Client: The target is the HTH-type transcriptional regulator SarZ, from Bacilli: MEKNIGRLVKKASNQLGREFDQFAKPYDLTGTQMSIIDFLSHDWKEEYFQQDIEKEFNIQRSTTTVLLQRMEKKELIYRQVSQKDARQKSVHLTQKAQDLVAECRSYFQLQEKELEERFSEDEIAIFEKILDYYVKKK

The starting nanobody, numbered sequentially along its chain, is: QLQLVESGGGLVQAGGSLRLSCTASGSANTMGWFRQGPGKEREFVAVIFRSVGGTYYVDSVKGRFTISRDNAKNTLYLQMNSLKSEDTAVYYCAALVISRDETKWYWGKGTRVTVSS

Computed backbone of the complex, before any changes:
């Protein structure tokens, strides 16, 4: 059969998404909510805004708004007006979400470890480069 | 530095059972078992998360192996039932420690399991 790399990428993404949702279910979370909790838990920025989540996860503004409203209703995040820009609200993890950070990171670390045990550093680096090409193309 | 010491390996007949233990010198967020068979790459076997997150197994051991932990004793177990020759490997205990300063995997030296037919 002919190779179709784009289709394989889509299949892989669907599989990872299902596995992630299964892991998140006992925590009363979706996989996407866990990913956002993990992202916001890092000290990469002093303040996080909705647009940071849009960019990181490559999702549309309207979709991100709904995701954040649901997370806020679940008491996973809260928003407050930024002192640096009164037109924007920064996004913060609640204590409830902070208590879940270690479990979220553990899951992602396990996924990384499984790749490292099966593939060389060079193979993983090439895979990252190819994935980056797909993420950044128009 | 977290230290991990495995025990419980040995020779067992196919269809038999064996229980592995791993004692950690301190607490860890996630603990698990990996194995490396003769001439093979190391593979994931099972993990257990510290809180609600549950357990995960490689497909080839589901229904036969049970992972558990005793957090008060910092001890990890692997109950292996219905053993097959394919389960012959060195079994490594692994633990993930997450702190504000670092995220790091720790490994034991391994315990050998040999399944004879």
């Amino acid at each position: 059969m002919e190779k179709n790399i784009g289709r394989l990428v889509k299949k892989a993404s669907n599989q990872l998404g299902r596995e992630f949702d299964q892991f998140a279910k006992p925590y009363d979370l979706t996989g996407t909510q866990m990913s956002i909790i993990d992202f916001l838990s890092h000290d990469w920025k002093e303040e996080y805004f909705q647009q940071d989540i849009e960019k990181e996860f490559n999702i549309q503004r309207s979709t991100t708004t709904v995701l954040l409203q649901r997370m806020e209703k679940k008491e996973l995040i809260y928003r407050q007006v930024s002192q640096k820009d009164a037109r924007q609200k920064s996004v913060h993890l609640t204590q409830k979400a902070q208590d879940l950070v270690a479990e979220c990171r553990s899951y992602f670390q396990l996924q990384e470890k499984e790749l490292e045990e099966r593939f060389s550093e060079d193979e993983i680096a090439i895979f990252e480069k190819i994935l980056d090409y797909y993420v950044k193309k128009k | 530095q977290l230290q991990l010491v495995e025990s419980g390996g040995g020779l067992v007949q196919a269809g038999g059972s064996l229980r592995l233990s791993c004692t950690a010198s301190g607490s860890a967020n996630t603990m698990g078992w990996f194995r490396q068979g003769p001439g093979k790459e190391r593979e994931f076997v099972a993990v257990i998360f510290r809180s609600v997150g549950g357990t995960y197994y490689v497909d080839s051991v589901k229904g036969r192996f049970t992972i558990s932990r005793d957090n008060a004793k910092n001890t990890l177990y692997l109950q292996m039932n219905s053993l097959k020759s394919e389960d012959t490997a060195v079994y490594y205990c692994a633990a993930l420690v997450i702190s504000r300063d670092e995220t790091k995997w720790y490994w034991g030296k391994g315990t050998r399991v040999t399944v004879s037919s």

Consultant: All structures and outcomes here come from computation, not from experiment.

Client: Which direction does binding move with L96T?

Consultant: Sharply downward, in the prediction. The binder's L96, in CDR3, rests against target S106 and Q109. With threonine, no reliable binding arrangement emerges, so the shorter, more polar side chain may cover this helical surface poorly.

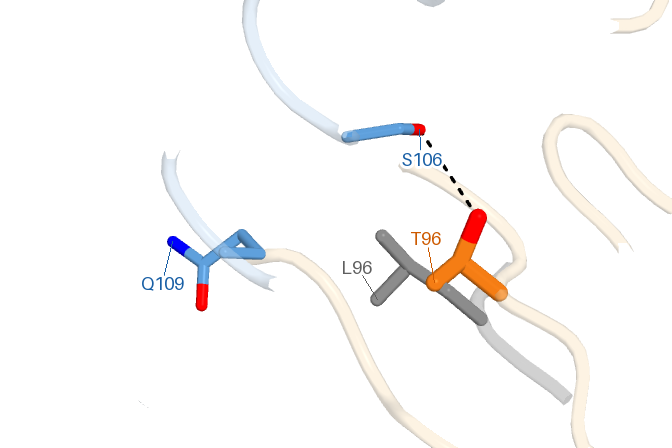
L96T beside target S106 and Q109, with the old side chain gray, the new one orange and target residues blue. Here and below, any dashes link polar atoms that lie close in one sampled model; the description keeps to bonds found in a majority of the models.

Client: Is binding better after I98Y with W105Q, or not?

Consultant: It's predicted to be far worse. I98 lies against target A102, R105 and S106, and W105 against target L110 and K113. The variant cannot be placed with confidence, and neither replacement can be blamed individually.

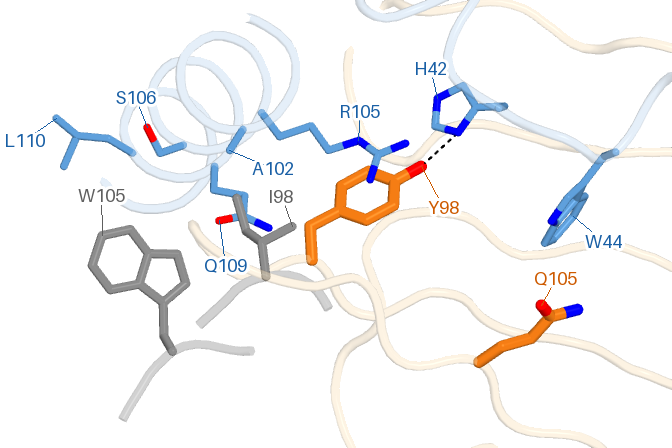
I98Y and W105Q, with target residues including A102, R105, S106 and L110.

Client: Does F49M compromise recognition of the target?

Consultant: Yes, predicted recognition is severely compromised. F49, in CDR2, nestles against target F23, S106 and Y107. Methionine gives no dependable fit despite being hydrophobic, suggesting that these aromatic neighbours favor a rigid ring.

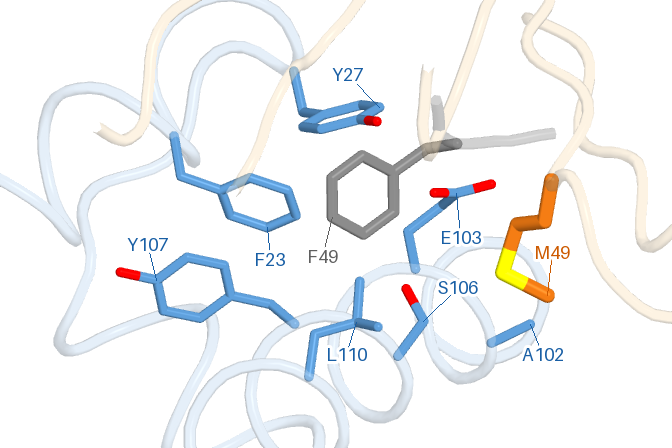
F49M, with target residues including F23, S106 and Y107.

Client: Summarise the binding consequence of the T103D variant.

Consultant: Enhanced binding is predicted, and this becomes the working design. T103 leans on target Q109. Aspartate keeps that contact, adds a hydrogen bond to it and forms a salt bridge with target R105, which plausibly explains the gain. Elsewhere, binder S51 gains packing against target E103, while binder I98 loses touch with target S106.

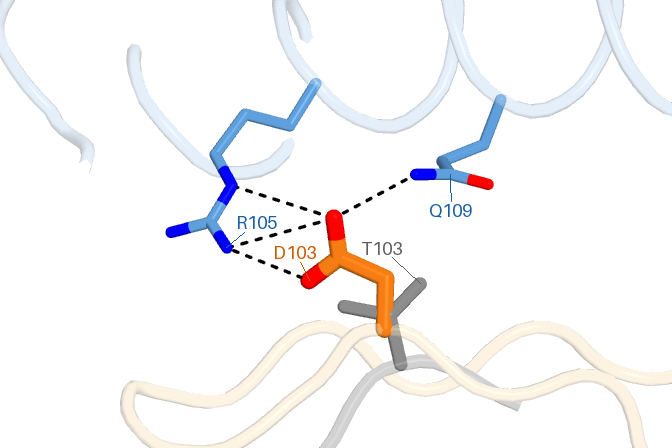
T103D beside target R105 and Q109.

Client: Which way does binding move with W105I?

Consultant: Steeply downward, as modelled. Tryptophan offers a broad face to target L110 and K113, whereas isoleucine leaves the complex uncertain. A smaller hydrophobic group apparently cannot stand in.

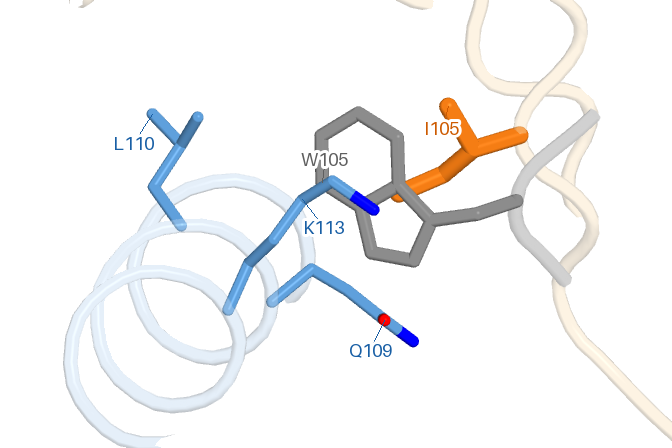
W105I beside target Q109, L110 and K113.

Client: Is binding better after W105Y?

Consultant: No, it's expected to be much worse. Tyrosine keeps an aromatic ring but yields no convincing complex. Covering target L110 and K113 may take tryptophan's larger double ring.

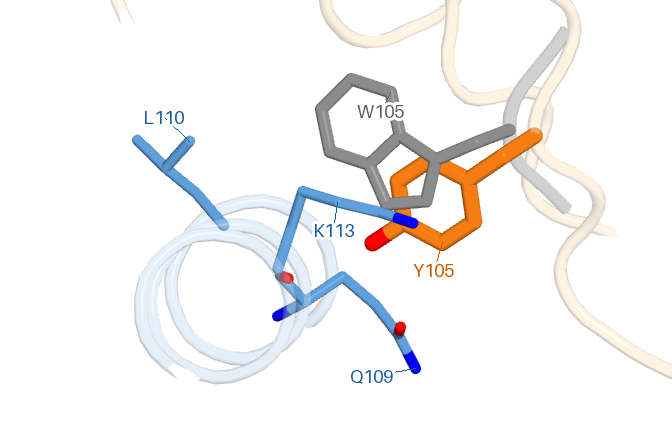
W105Y laid onto the earlier design's pose, beside target Q109, L110 and K113.

Client: Does T30Y compromise recognition?

Consultant: Yes, heavily, in the prediction. T30, in CDR1, hydrogen-bonds to target S106, and the tyrosine variant has no clear placement. Its hydroxyl sits much farther from the backbone, so it probably cannot reproduce that bond, and its ring may crowd the site.

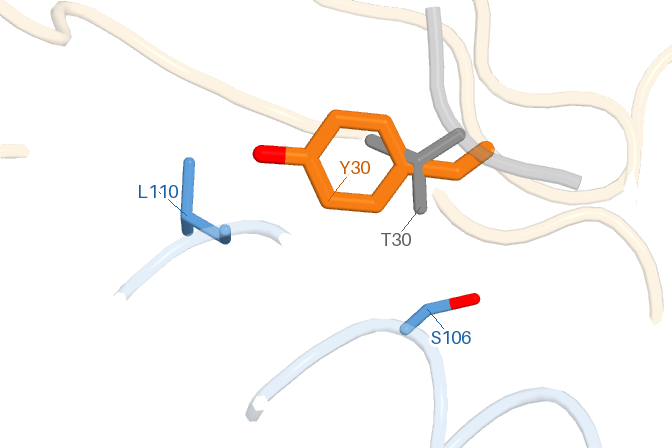
T30Y beside target S106 and L110.

Client: Sum up what D103L does to binding.

Consultant: Greatly reduced binding is predicted, with no trustworthy arrangement. Leucine can make neither aspartate's salt bridge to target R105 nor its hydrogen bond to target Q109. Since threonine is also workable here, the position seems to prefer a small polar residue.

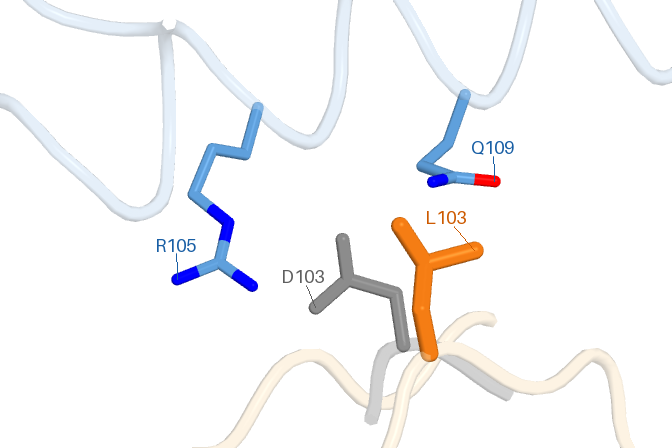
D103L laid onto the earlier design's pose, beside target R105 and Q109.

Client: Where does binding go with N29L plus W105Q?

Consultant: Far downward, as computed. N29 only grazes target A102 and S106, while W105 covers target L110 and K113. The variant's placement is unresolved. Losing tryptophan could suffice, given the single replacements there, but the effect of N29L is not isolated.

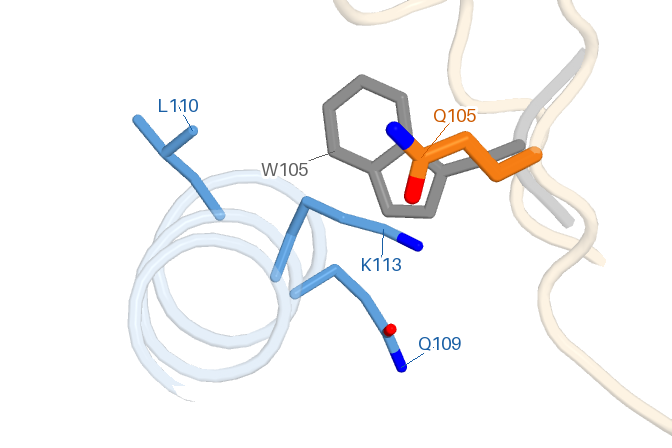
W105Q laid onto the earlier design's pose, beside target Q109, L110 and K113.

Client: Is binding better after G54L, or not?

Consultant: Better, yes, by prediction, so G54L joins T103D in the working design. Glycine at this CDR2 position makes no consistent contact, whereas leucine reaches target F23. The design improves although the salt bridge from binder D103 to target R105 is lost, probably because leucine buries more hydrophobic surface.

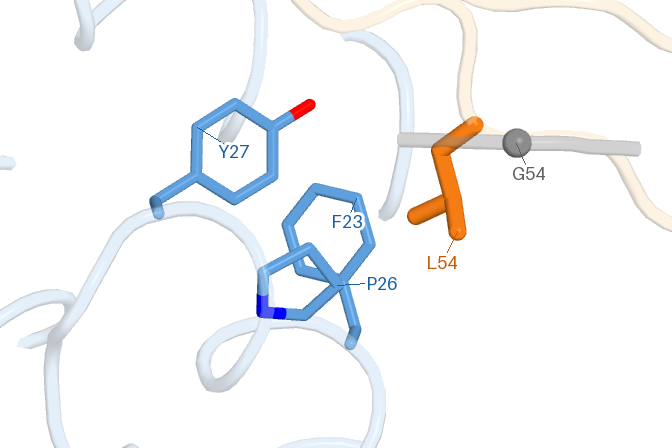
G54L beside target F23, P26 and Y27.

Client: Does F49R compromise recognition of the target?

Consultant: Yes, modelled recognition suffers badly. In the working design, F49 touches target F23, E103, S106 and Y107. Arginine finds no secure fit despite the nearby glutamate, perhaps because burying its charge costs too much.

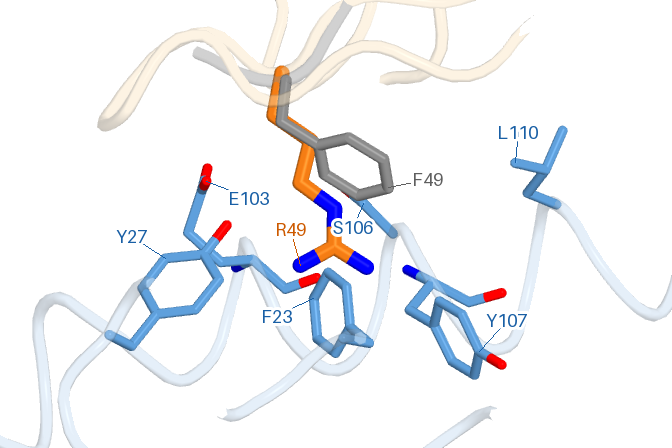
F49R laid onto the earlier design's pose, with target residues including F23, E103 and Y107.

Client: Summarise the binding consequence of F49D.

Consultant: Much weaker predicted binding, again without a reliable arrangement. Aspartate removes the ring that meets target F23 and Y107, and may repel target E103. With methionine and arginine also faring poorly, the missing ring is the simplest shared explanation.

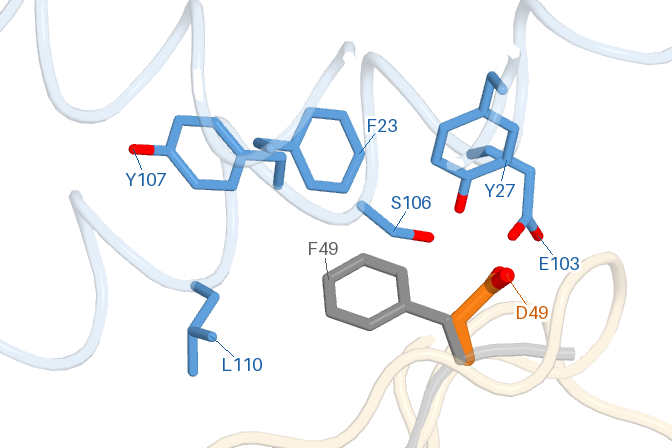
F49D laid onto the earlier design's pose, with target residues including F23, E103 and Y107.

Client: Which direction does binding move with I98V?

Consultant: Downward, in the prediction. Valine touches target A102 and R105 as isoleucine does, though perhaps less snugly. Binder D103 regains its salt bridge with target R105, while binder R42 loses its own with target E117, so the contacts don't single out a cause.

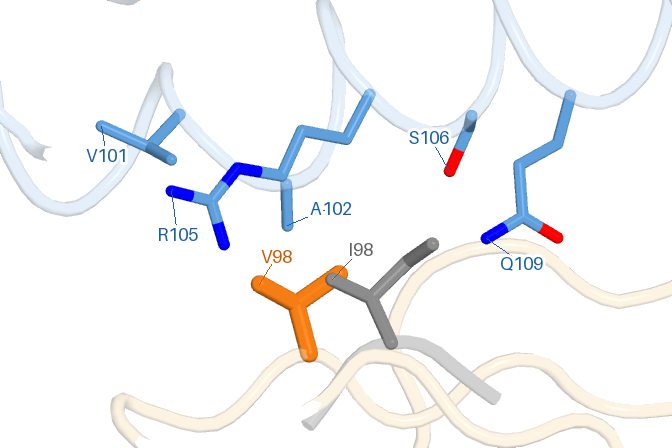
I98V, with target residues including A102 and R105.

Client: Is binding better after V47F?

Consultant: No, it's predicted to be worse. V47, just before CDR2, sits against target L110, and so does phenylalanine. The contacts don't explain the decline, although the ring may be too bulky.

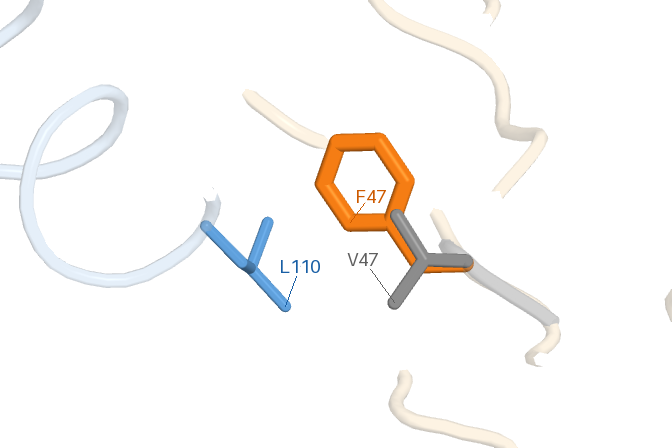
V47F beside target L110.

Client: Does N29V with W105Q compromise recognition?

Consultant: Yes, predicted recognition falls a long way, and no well-defined complex appears. The replacements affect N29's glancing contact with target A102 and S106, and W105's packing against target L110 and K113. Tryptophan's loss is again the likelier cause, but N29V is not tested alone.

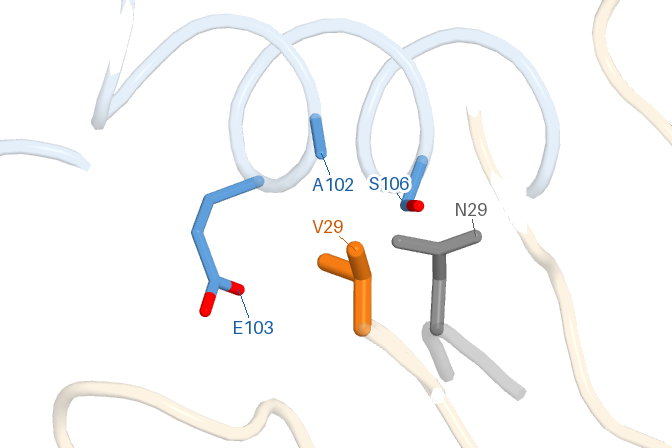
N29V beside target A102, E103 and S106.

Client: Sum up the effect of V47E on binding.

Consultant: Greatly reduced binding is expected. Valine gives target L110 a compact hydrophobic partner, while charged glutamate gives no credible fit. Together with V47F, this suggests that both size and nonpolar character matter here.

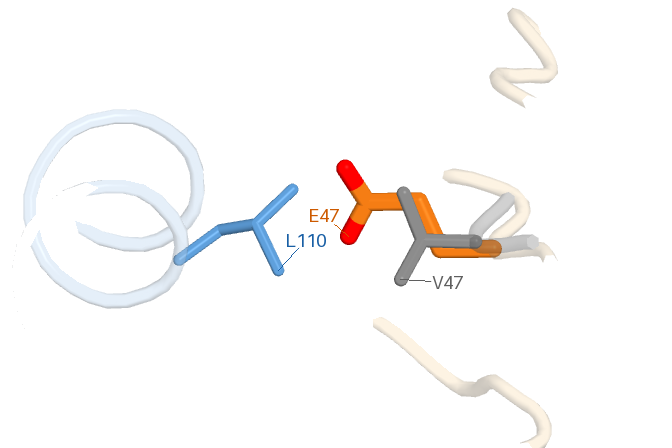
V47E beside target L110.

Client: Which way does binding move with S51K?

Consultant: Nowhere much; predicted binding stays about flat. Lysine keeps serine's packing and backbone hydrogen bond with target E103 and also reaches target L100, while binder D103 regains its bridge to target R105. The extra contacts bring no clear benefit, so the working design keeps serine.

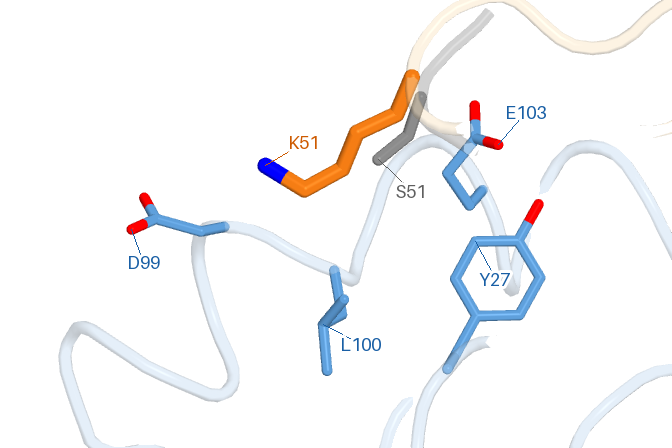
S51K beside target Y27, D99, L100 and E103.

Client: Is binding better after S51L with V52I, or not?

Consultant: Better, yes, as modelled, and both enter the working design. L51 preserves the packing and backbone hydrogen bond with target E103. I52 keeps valine's contact with target Y27 and extends to target P26. Wider hydrophobic coverage may help, but neither replacement earns the credit alone.

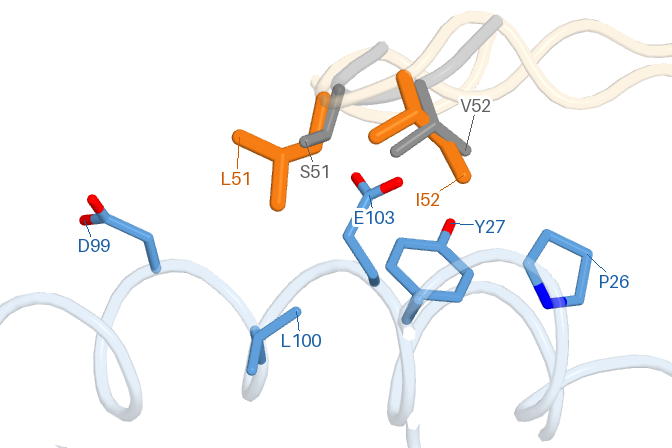
S51L and V52I, with target residues including P26, Y27 and E103.

Client: Which design is best overall?

Consultant: The one carrying S51L, V52I, G54L and T103D. It has a confidently modelled interface and is predicted to bind far better than the start: QLQLVESGGGLVQAGGSLRLSCTASGSANTMGWFRQGPGKEREFVAVIFRLIGLTYYVDSVKGRFTISRDNAKNTLYLQMNSLKSEDTAVYYCAALVISRDEDKWYWGKGTRVTVSS

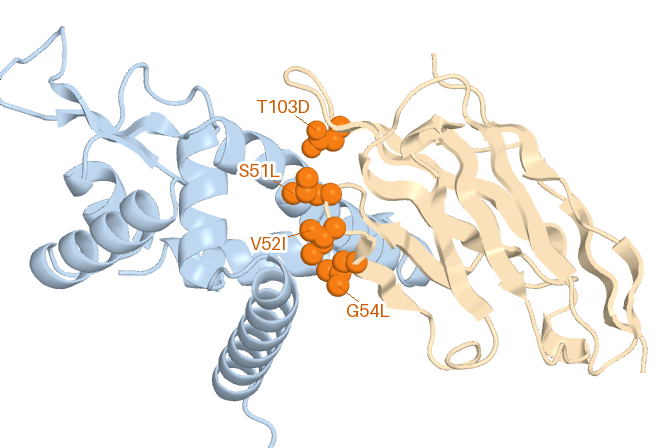
The whole final complex, with the target pale blue, the binder pale orange and side chains that differ from the start as orange spheres.

Client: What does this target want from a binder?

Consultant: The predictions favor close hydrophobic packing against its helices. That means phenylalanine at binder position 49 for target F23 and Y107, tryptophan at 105 for target L110 and K113, and compact valine at 47 for target L110. Binder L96 and I98 are preferred over the shorter residues tried. Leucine at 54 and the L51 and I52 pair suit the surface around target F23, P26, Y27 and E103.

They also favor small polar side chains at binder positions 30 and 103, with threonine bonding to target S106 and aspartate to target Q109. The final model has salt bridges from binder R42 to target E117 and from binder R100 to target D43, though neither position is varied.

They disfavor shrinking binder W105, removing the ring at 49, adding bulk at 30, adding bulk or negative charge at 47, and putting leucine at 103. An extra contact alone does not guarantee better predicted binding.